Student: The target is a PqqD family protein from Myxococcia: MSGKQAKGGGKAKGGGKERRYRRHPDVAHRIIDGTAVIVVPATQSMHTLNEVGSFIWQSCEGKTEAEIVEAIVAEFEVDEATARADFAAFAADLIEKKMLVAQQE

The starting nanobody, numbered sequentially along its chain, is: QVQLVESGGGLVQPGGSLRLSCAASGSDLNIDEMGWYRQAPGEQRESVASMVRDRTDYYADSVKGRFTISRDNAKNTVALQMNSLKPEDTAVYYCHAVRLKKGIIDHYWGQGTQVTVSS

Predicted structure:
Amino acid sequence: MSGKQAKGGGKAKGGGKERRYRRHPDVAHRIIDGTAVIVVPATQSMHTLNEVGSFIWQSCEGKTEAEIVEAIVAEFEVDEATARADFAAFAADLIEKKMLVAQQE
Amino acid sequence: QVQLVESGGGLVQPGGSLRLSCAASGSDLNIDEMGWYRQAPGEQRESVASMVRDRTDYYADSVKGRFTISRDNAKNTVALQMNSLKPEDTAVYYCHAVRLKKGIIDHYWGQGTQVTVSS
Repeated sequence: MSGKQAKGGGKAKGGGKERRYRRHPDVAHRIIDGTAVIVVPATQSMHTLNEVGSFIWQSCEGKTEAEIVEAIVAEFEVDEATARADFAAFAADLIEKKMLVAQQE
Repeated sequence: QVQLVESGGGLVQPGGSLRLSCAASGSDLNIDEMGWYRQAPGEQRESVASMVRDRTDYYADSVKGRFTISRDNAKNTVALQMNSLKPEDTAVYYCHAVRLKKGIIDHYWGQGTQVTVSS
């Protein structure tokens, strides 16, 4: 099986900072039986995530969108385009809720 | 971003009545469930009554026949009519709302309103 892992080398996204995702520092969370439960004191709210959301929450720290989408595709039965679209919507929602941040690093 | 504001609490004699109201405001007010919890001093917070959309989902056994929950989805409000009040109903009452979105269950809480039933 030649070349299946031969990506076009380490194609860095340039030599500078890249947009990376991190959990918001002001939330508290616990993982209960694989489910992420997140408390946001600033908005007096609590949120629980489904299976895919809990996976993302646990694995997203310090990663780019591409890395996160790759992880989703590797873990779940979903194509890359769907995973990318779903992650984009999910991340935007969590950023609005002050649960996630995206920062050039 | 849902904020809940309760009103209607107060001091009442046993056998009396109170009506609690809660208004939801903010963005994306397609709220799936609204209801009431209460917490007495030294006790865990417990569910009192709830509605899923237009249908009553739950009443605690201790309040059945005495409390009536109602909801106005156009105004994003929920009310709790409390009749035949007993000292055991003394608690802080919290409005609660649940919003279901793809992949997330959002829970929102009010700051609470005190109900005191005392002779």

All structures and binding effects discussed here are computed, not measured.

What does I104→L do to the nanobody?

Tutor: It is predicted to bind worse. I104, in CDR3, rests against the target's hydrophobic L49 and F90, and with leucine the complex cannot be modelled reliably. Both residues are nonpolar, so the position of the side-chain branch may matter. The starting design remains our template.

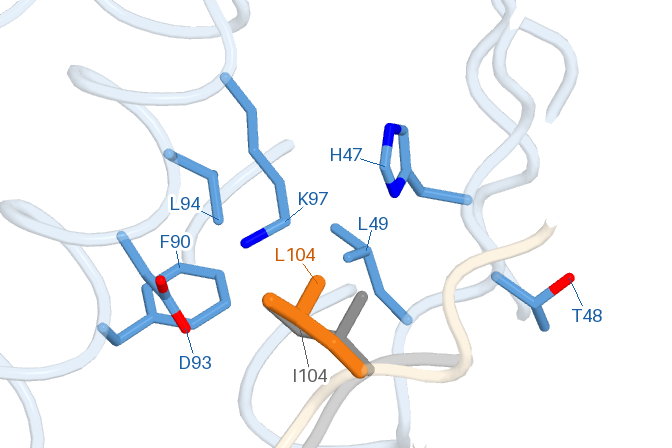
I104→L near target L49 and F90, with the old side chain gray, the new one orange and target residues blue. Only one of the repeated predictions is pictured each time, with dashes for its possible hydrogen bonds; only those that persist from model to model count as bonds in the text.

Student: What about Y108→D?

Tutor: That is a predicted loss. The ring of Y108, also in CDR3, lies against target S45 and H47. A short, charged aspartate probably cannot cover that surface, though the variant's placement is uncertain.

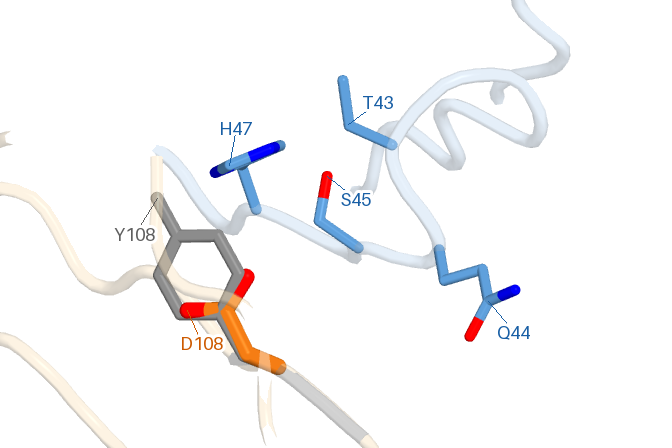
Y108→D laid onto the template's pose, beside target S45 and H47.

Student: Suppose K101→Y, I104→Y and D106→L come together.

Tutor: Predicted affinity is lower. In the template's CDR3, K101 forms a salt bridge with target D93, while D106 pairs with target K97 and hydrogen-bonds to H47. The variant removes both charges and enlarges residue 104. No dependable arrangement emerges, and no single replacement can be blamed.

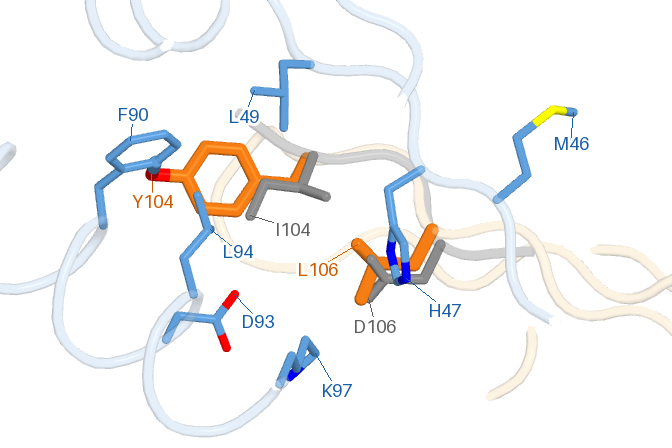
I104→Y and D106→L near target H47, L49, F90 and K97.

Student: And Y108→G?

Tutor: Predicted binding is weaker, with no settled docking position. Glycine leaves no side chain to meet target S45 and H47, and may also loosen the binder's backbone.

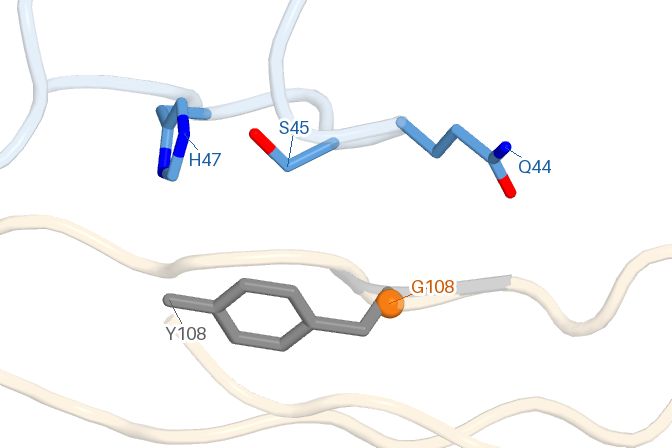
Y108→G laid onto the template's pose, beside target S45 and H47.

Student: How do K101→R, G103→E and I105→L fare?

Tutor: Together they are predicted to be deleterious. The template's G103 and I105 make backbone-to-backbone hydrogen bonds with target N50 and T48. Arginine keeps the positive charge at 101, and the other new residues could in principle keep those bonds, but the model is too uncertain to show what goes amiss.

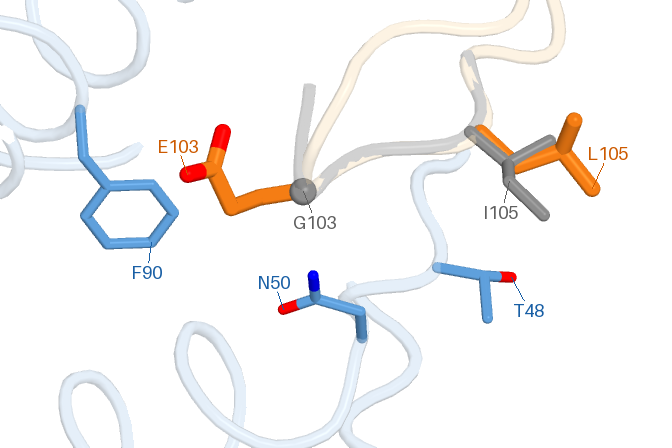
G103→E and I105→L near target T48, N50 and F90.

Student: What happens with I104→S?

Tutor: It is predicted to bind worse, and its orientation is unresolved. Small, polar serine is presumably a poor partner for the target's L49 and F90.

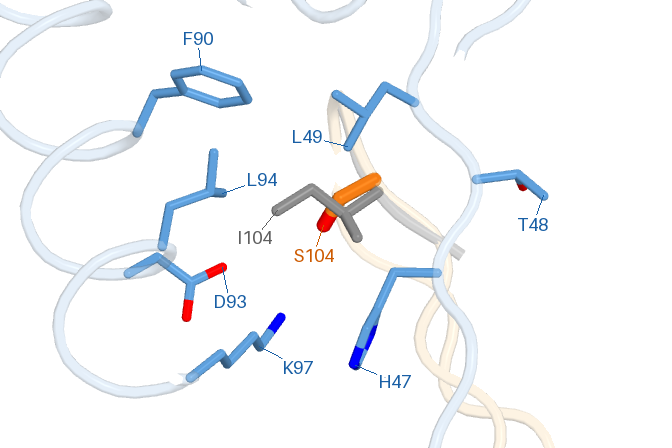
I104→S laid onto the template's pose, near target L49 and F90.

Student: Take I104→V, I105→S and H107→S.

Tutor: The combination gives a predicted loss. The template's H107, in CDR3, touches target M46 and shares a backbone hydrogen bond with it. All three side chains shrink, which could cost contact area, but there is no trustworthy complex to confirm that.

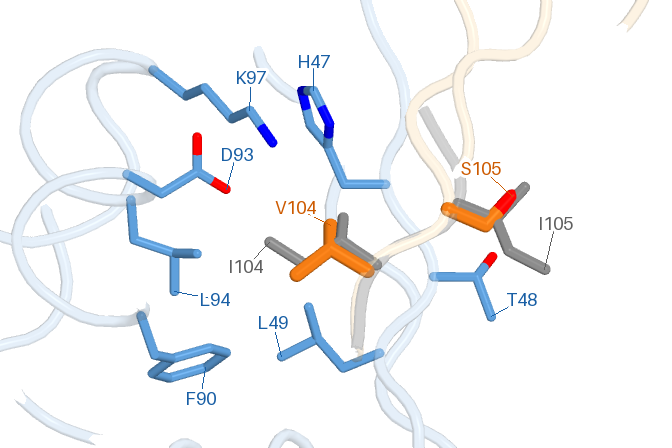
I104→V and I105→S near target T48, L49 and F90.

Student: What does Y108→E give?

Tutor: Lower predicted affinity, again without a clear binding geometry. Glutamate reaches farther than aspartate, but neither offers a flat ring to target S45 and H47.

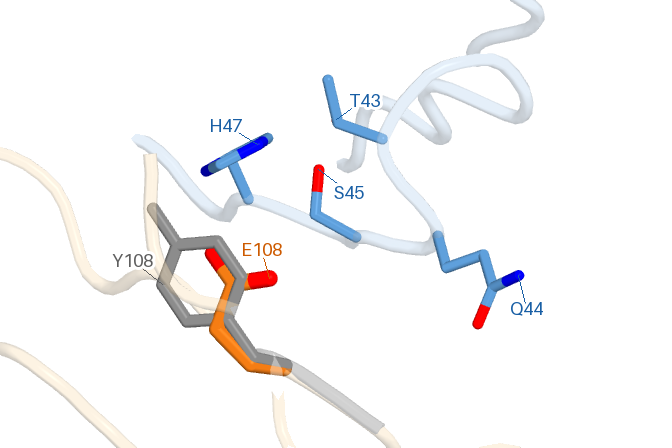
Y108→E laid onto the template's pose, beside target S45 and H47.

Student: And K101→E with D106→N and H107→V?

Tutor: This variant is predicted to bind worse. It reverses the charge facing target D93, neutralizes the partner of target K97 and changes the side chain against target M46. Any of these could contribute, and the binder's position is in doubt.

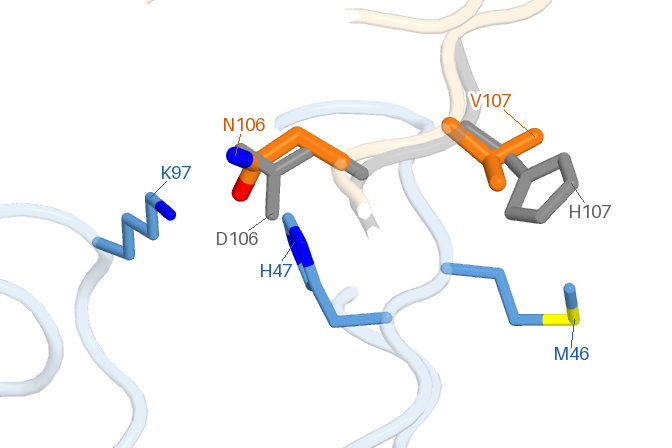
D106→N and H107→V laid onto the template's pose, near target M46, H47 and K97.

Student: What about I105→T?

Tutor: That is a large predicted gain, and it becomes the template. The backbone hydrogen bond to target T48 persists. Next door, the binder's I104 gains contact with target H47 and M99 and loses it with F90. Threonine keeps the β-branching that suits an extended strand while being more polar, which may help here, but the contacts do not fully explain so big an effect.

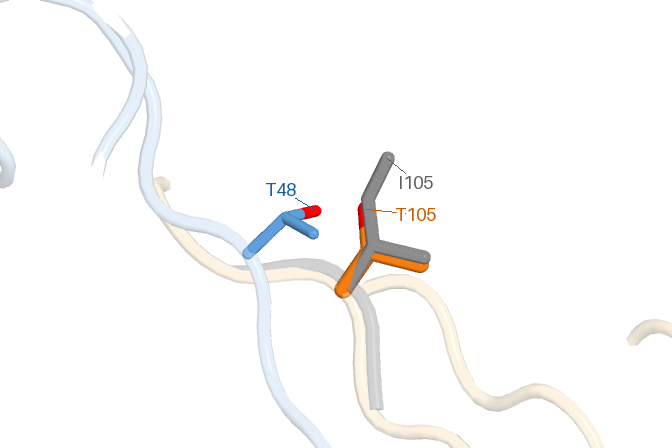
I105→T beside target T48.

Student: On that template, how do S27→Y, I104→R and H107→L do?

Tutor: Predicted binding is much weaker, with no reliable docking. S27, in CDR1, only grazes target E96, whereas I104 sits against target H47, L49 and M99. Putting charged arginine into that largely nonpolar spot is a plausible cause, though the other replacements may share the blame.

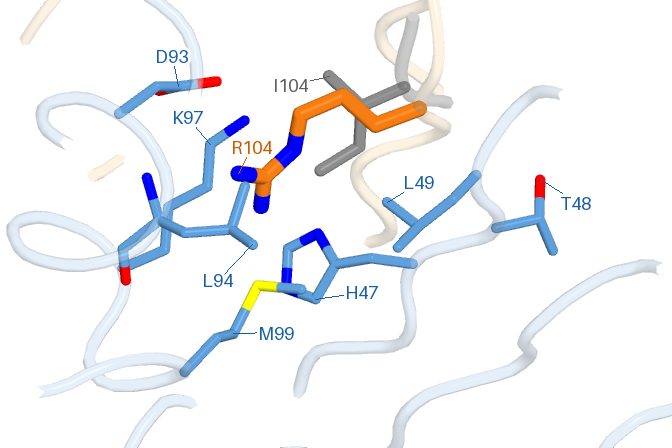
I104→R laid onto the template's pose, near target H47, L49 and M99.

Student: And I104→S, now that T105 is present?

Tutor: A large predicted loss, and the complex becomes ill-defined. Serine likely cannot fill the space by target H47, L49 and M99. Since this replacement costs on both templates, nonpolar bulk seems important at 104.

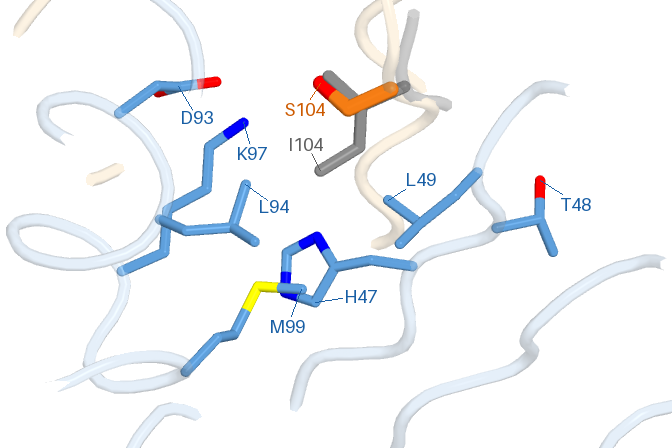
I104→S laid onto the template's pose, near target H47, L49 and M99.

Student: What does G103→Y do?

Tutor: It is predicted to bind far better, so it is carried forward. Glycine offered just its backbone hydrogen bond to target N50. Tyrosine keeps that and adds a ring against target N50, V52, G53, I56, D86 and F90, apparently filling a mostly hydrophobic site between helical segments. The binder's K101 also settles against target D93, while K102 gains a backbone hydrogen bond to N50 and contact with D86.

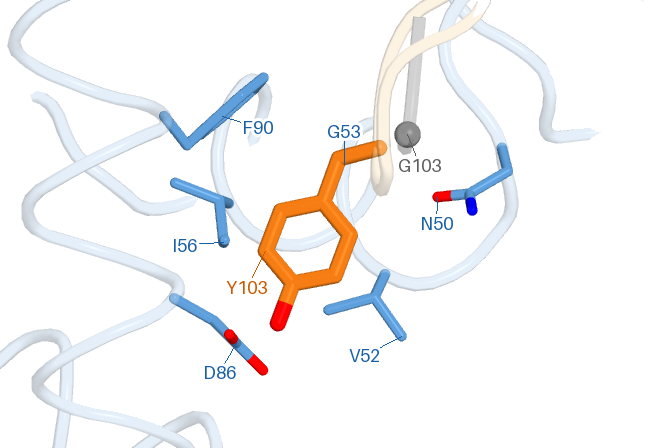
G103→Y among target N50, V52, G53, I56, D86 and F90.

Student: How about L29→S, D57→E and R99→I?

Tutor: They are predicted to be beneficial, and all three join the template. Positions 29 in CDR1 and 57 in CDR2 have no lasting target contact before or after. R99, in CDR3, sat near the target's positive K97, so neutral isoleucine may relieve repulsion, although no variant isolates that effect. Meanwhile, the binder's Y103 loses its packing with target N50, and its D28 comes near the like-charged target D93.

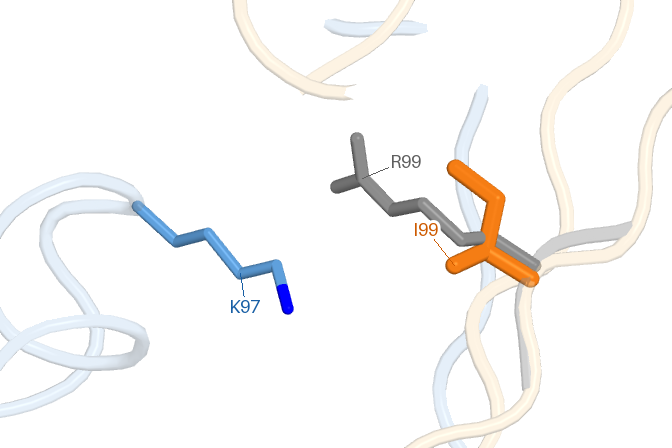
R99→I near target K97.

Student: What comes of S27→N?

Tutor: It is predicted to be neutral, so the template keeps serine. S27 now hydrogen-bonds to target E96, and asparagine does the same. Either small polar donor seems adequate.

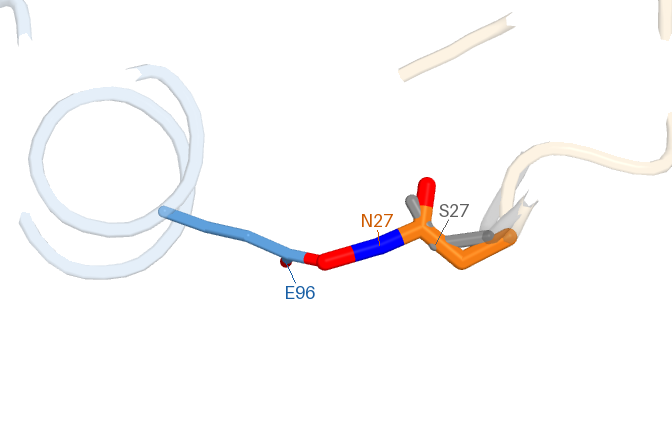
S27→N beside target E96.

Student: And K102→G?

Tutor: Predicted affinity is far lower. K102, in CDR3, lies against target D86, forms a salt bridge with it and makes a backbone hydrogen bond to N50. Glycine merely brushes N50. Farther off, the binder's S27 loses its bond to target E96 and Q1 its contact with K97. Y103 regains packing with target N50, but the lost charge pair and a floppier loop probably outweigh that.

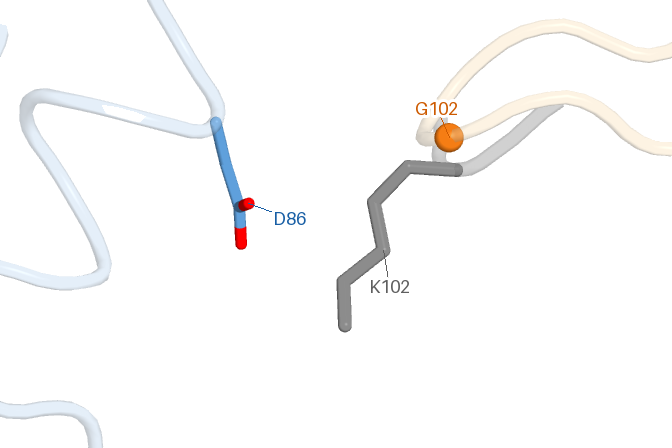
K102→G beside target D86.

Student: Consider S27→Y, Y103→F and D106→G.

Tutor: That variant is predicted to bind worse. Tyrosine at 27 gives up the hydrogen bond to target E96. Phenylalanine at 103 keeps most of the ring's contacts, losing target I56 and picking up N50. Glycine at 106 only skims target M46 and H47, giving up the H47 hydrogen bond and K97 salt bridge, though also removing a negative charge near D93. The missing polar bonds are a likely cost, but the effects cannot be separated.

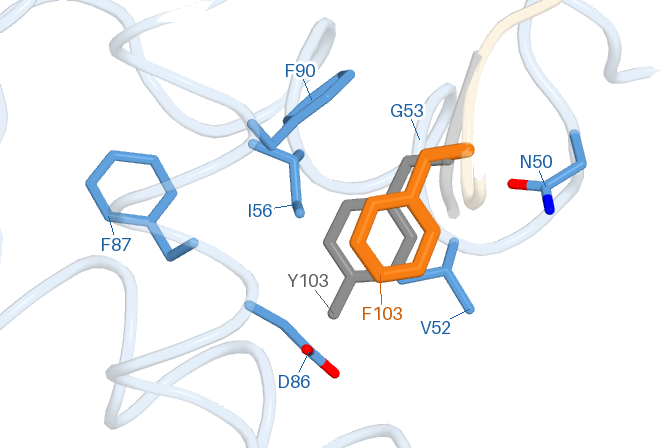
Y103→F among target N50, V52, G53, I56, D86 and F90.

Student: What about S27→A, Y103→H and I104→E?

Tutor: Predicted binding is far weaker. The binder shifts, and none of the three positions keeps a stable contact. Gone are the bond to target E96, the ring's fit around V52 and F90, and the packing of residue 104 with H47, L49 and F90. Making two neighbouring hydrophobic anchors more polar plausibly dislodges the loop.

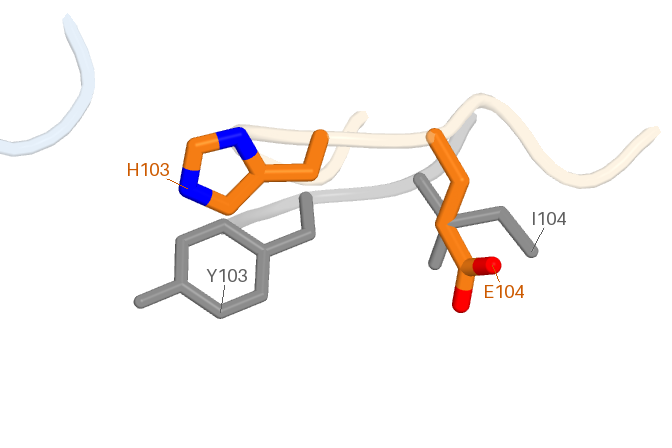
Y103→H and I104→E, with the old binder laid onto the new pose and no target residue close enough to draw.

Student: And Y108→F?

Tutor: It gives a predicted loss. Phenylalanine still lies against target S45 and H47, so the contacts do not explain it. With aspartate, glycine and glutamate also unfavorable, both the ring and its hydroxyl may matter.

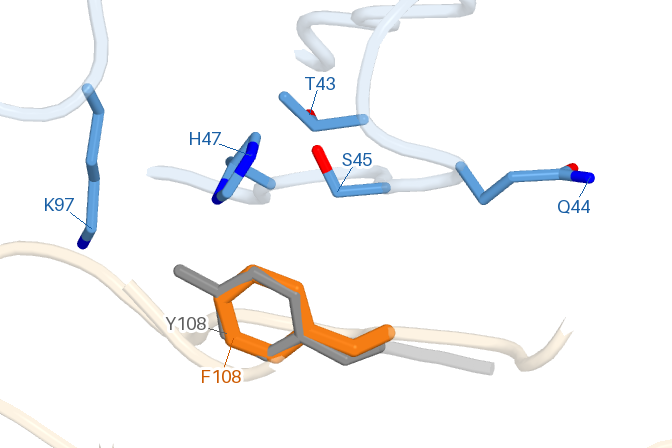
Y108→F beside target S45 and H47.

Student: Which design is best overall?

Tutor: The template carrying L29→S, D57→E, R99→I, G103→Y and I105→T. It is predicted to bind far better than the start, with a confidently modelled interface. Its sequence is: QVQLVESGGGLVQPGGSLRLSCAASGSDSNIDEMGWYRQAPGEQRESVASMVRDRTEYYADSVKGRFTISRDNAKNTVALQMNSLKPEDTAVYYCHAVILKKYITDHYWGQGTQVTVSS

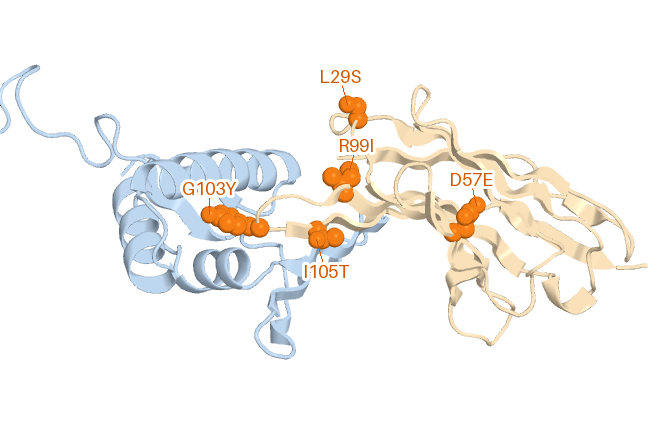
The final complex, with the target pale blue, the binder pale orange and side chains that differ from the start as orange spheres.

Student: So what does this target want from a binder?

Tutor: The predictions favor an extended CDR3 running along the target's strand and adjoining loop. Binder Y103, T105, H107 and framework W109 make backbone hydrogen bonds with target N50, T48, M46 and Q44, respectively.

On that backbone, they favor tyrosine at 103 for the site around target V52, I56 and F90, isoleucine at 104 against L49, threonine rather than isoleucine at 105, and tyrosine at 108 over S45 and H47. Complementary charges surround these anchors: binder K102 pairs with target D86, K101 with D93, and D106 with K97, though only K102 is changed on its own. A small hydrogen-bond donor at 27 suits target E96, and a neutral residue at 99 may be preferable near K97.

The predictions argue against small, polar or charged residues at 104, where even leucine is unfavorable, against glycine at 102 or 103, and against giving up the ring or the hydroxyl of Y108.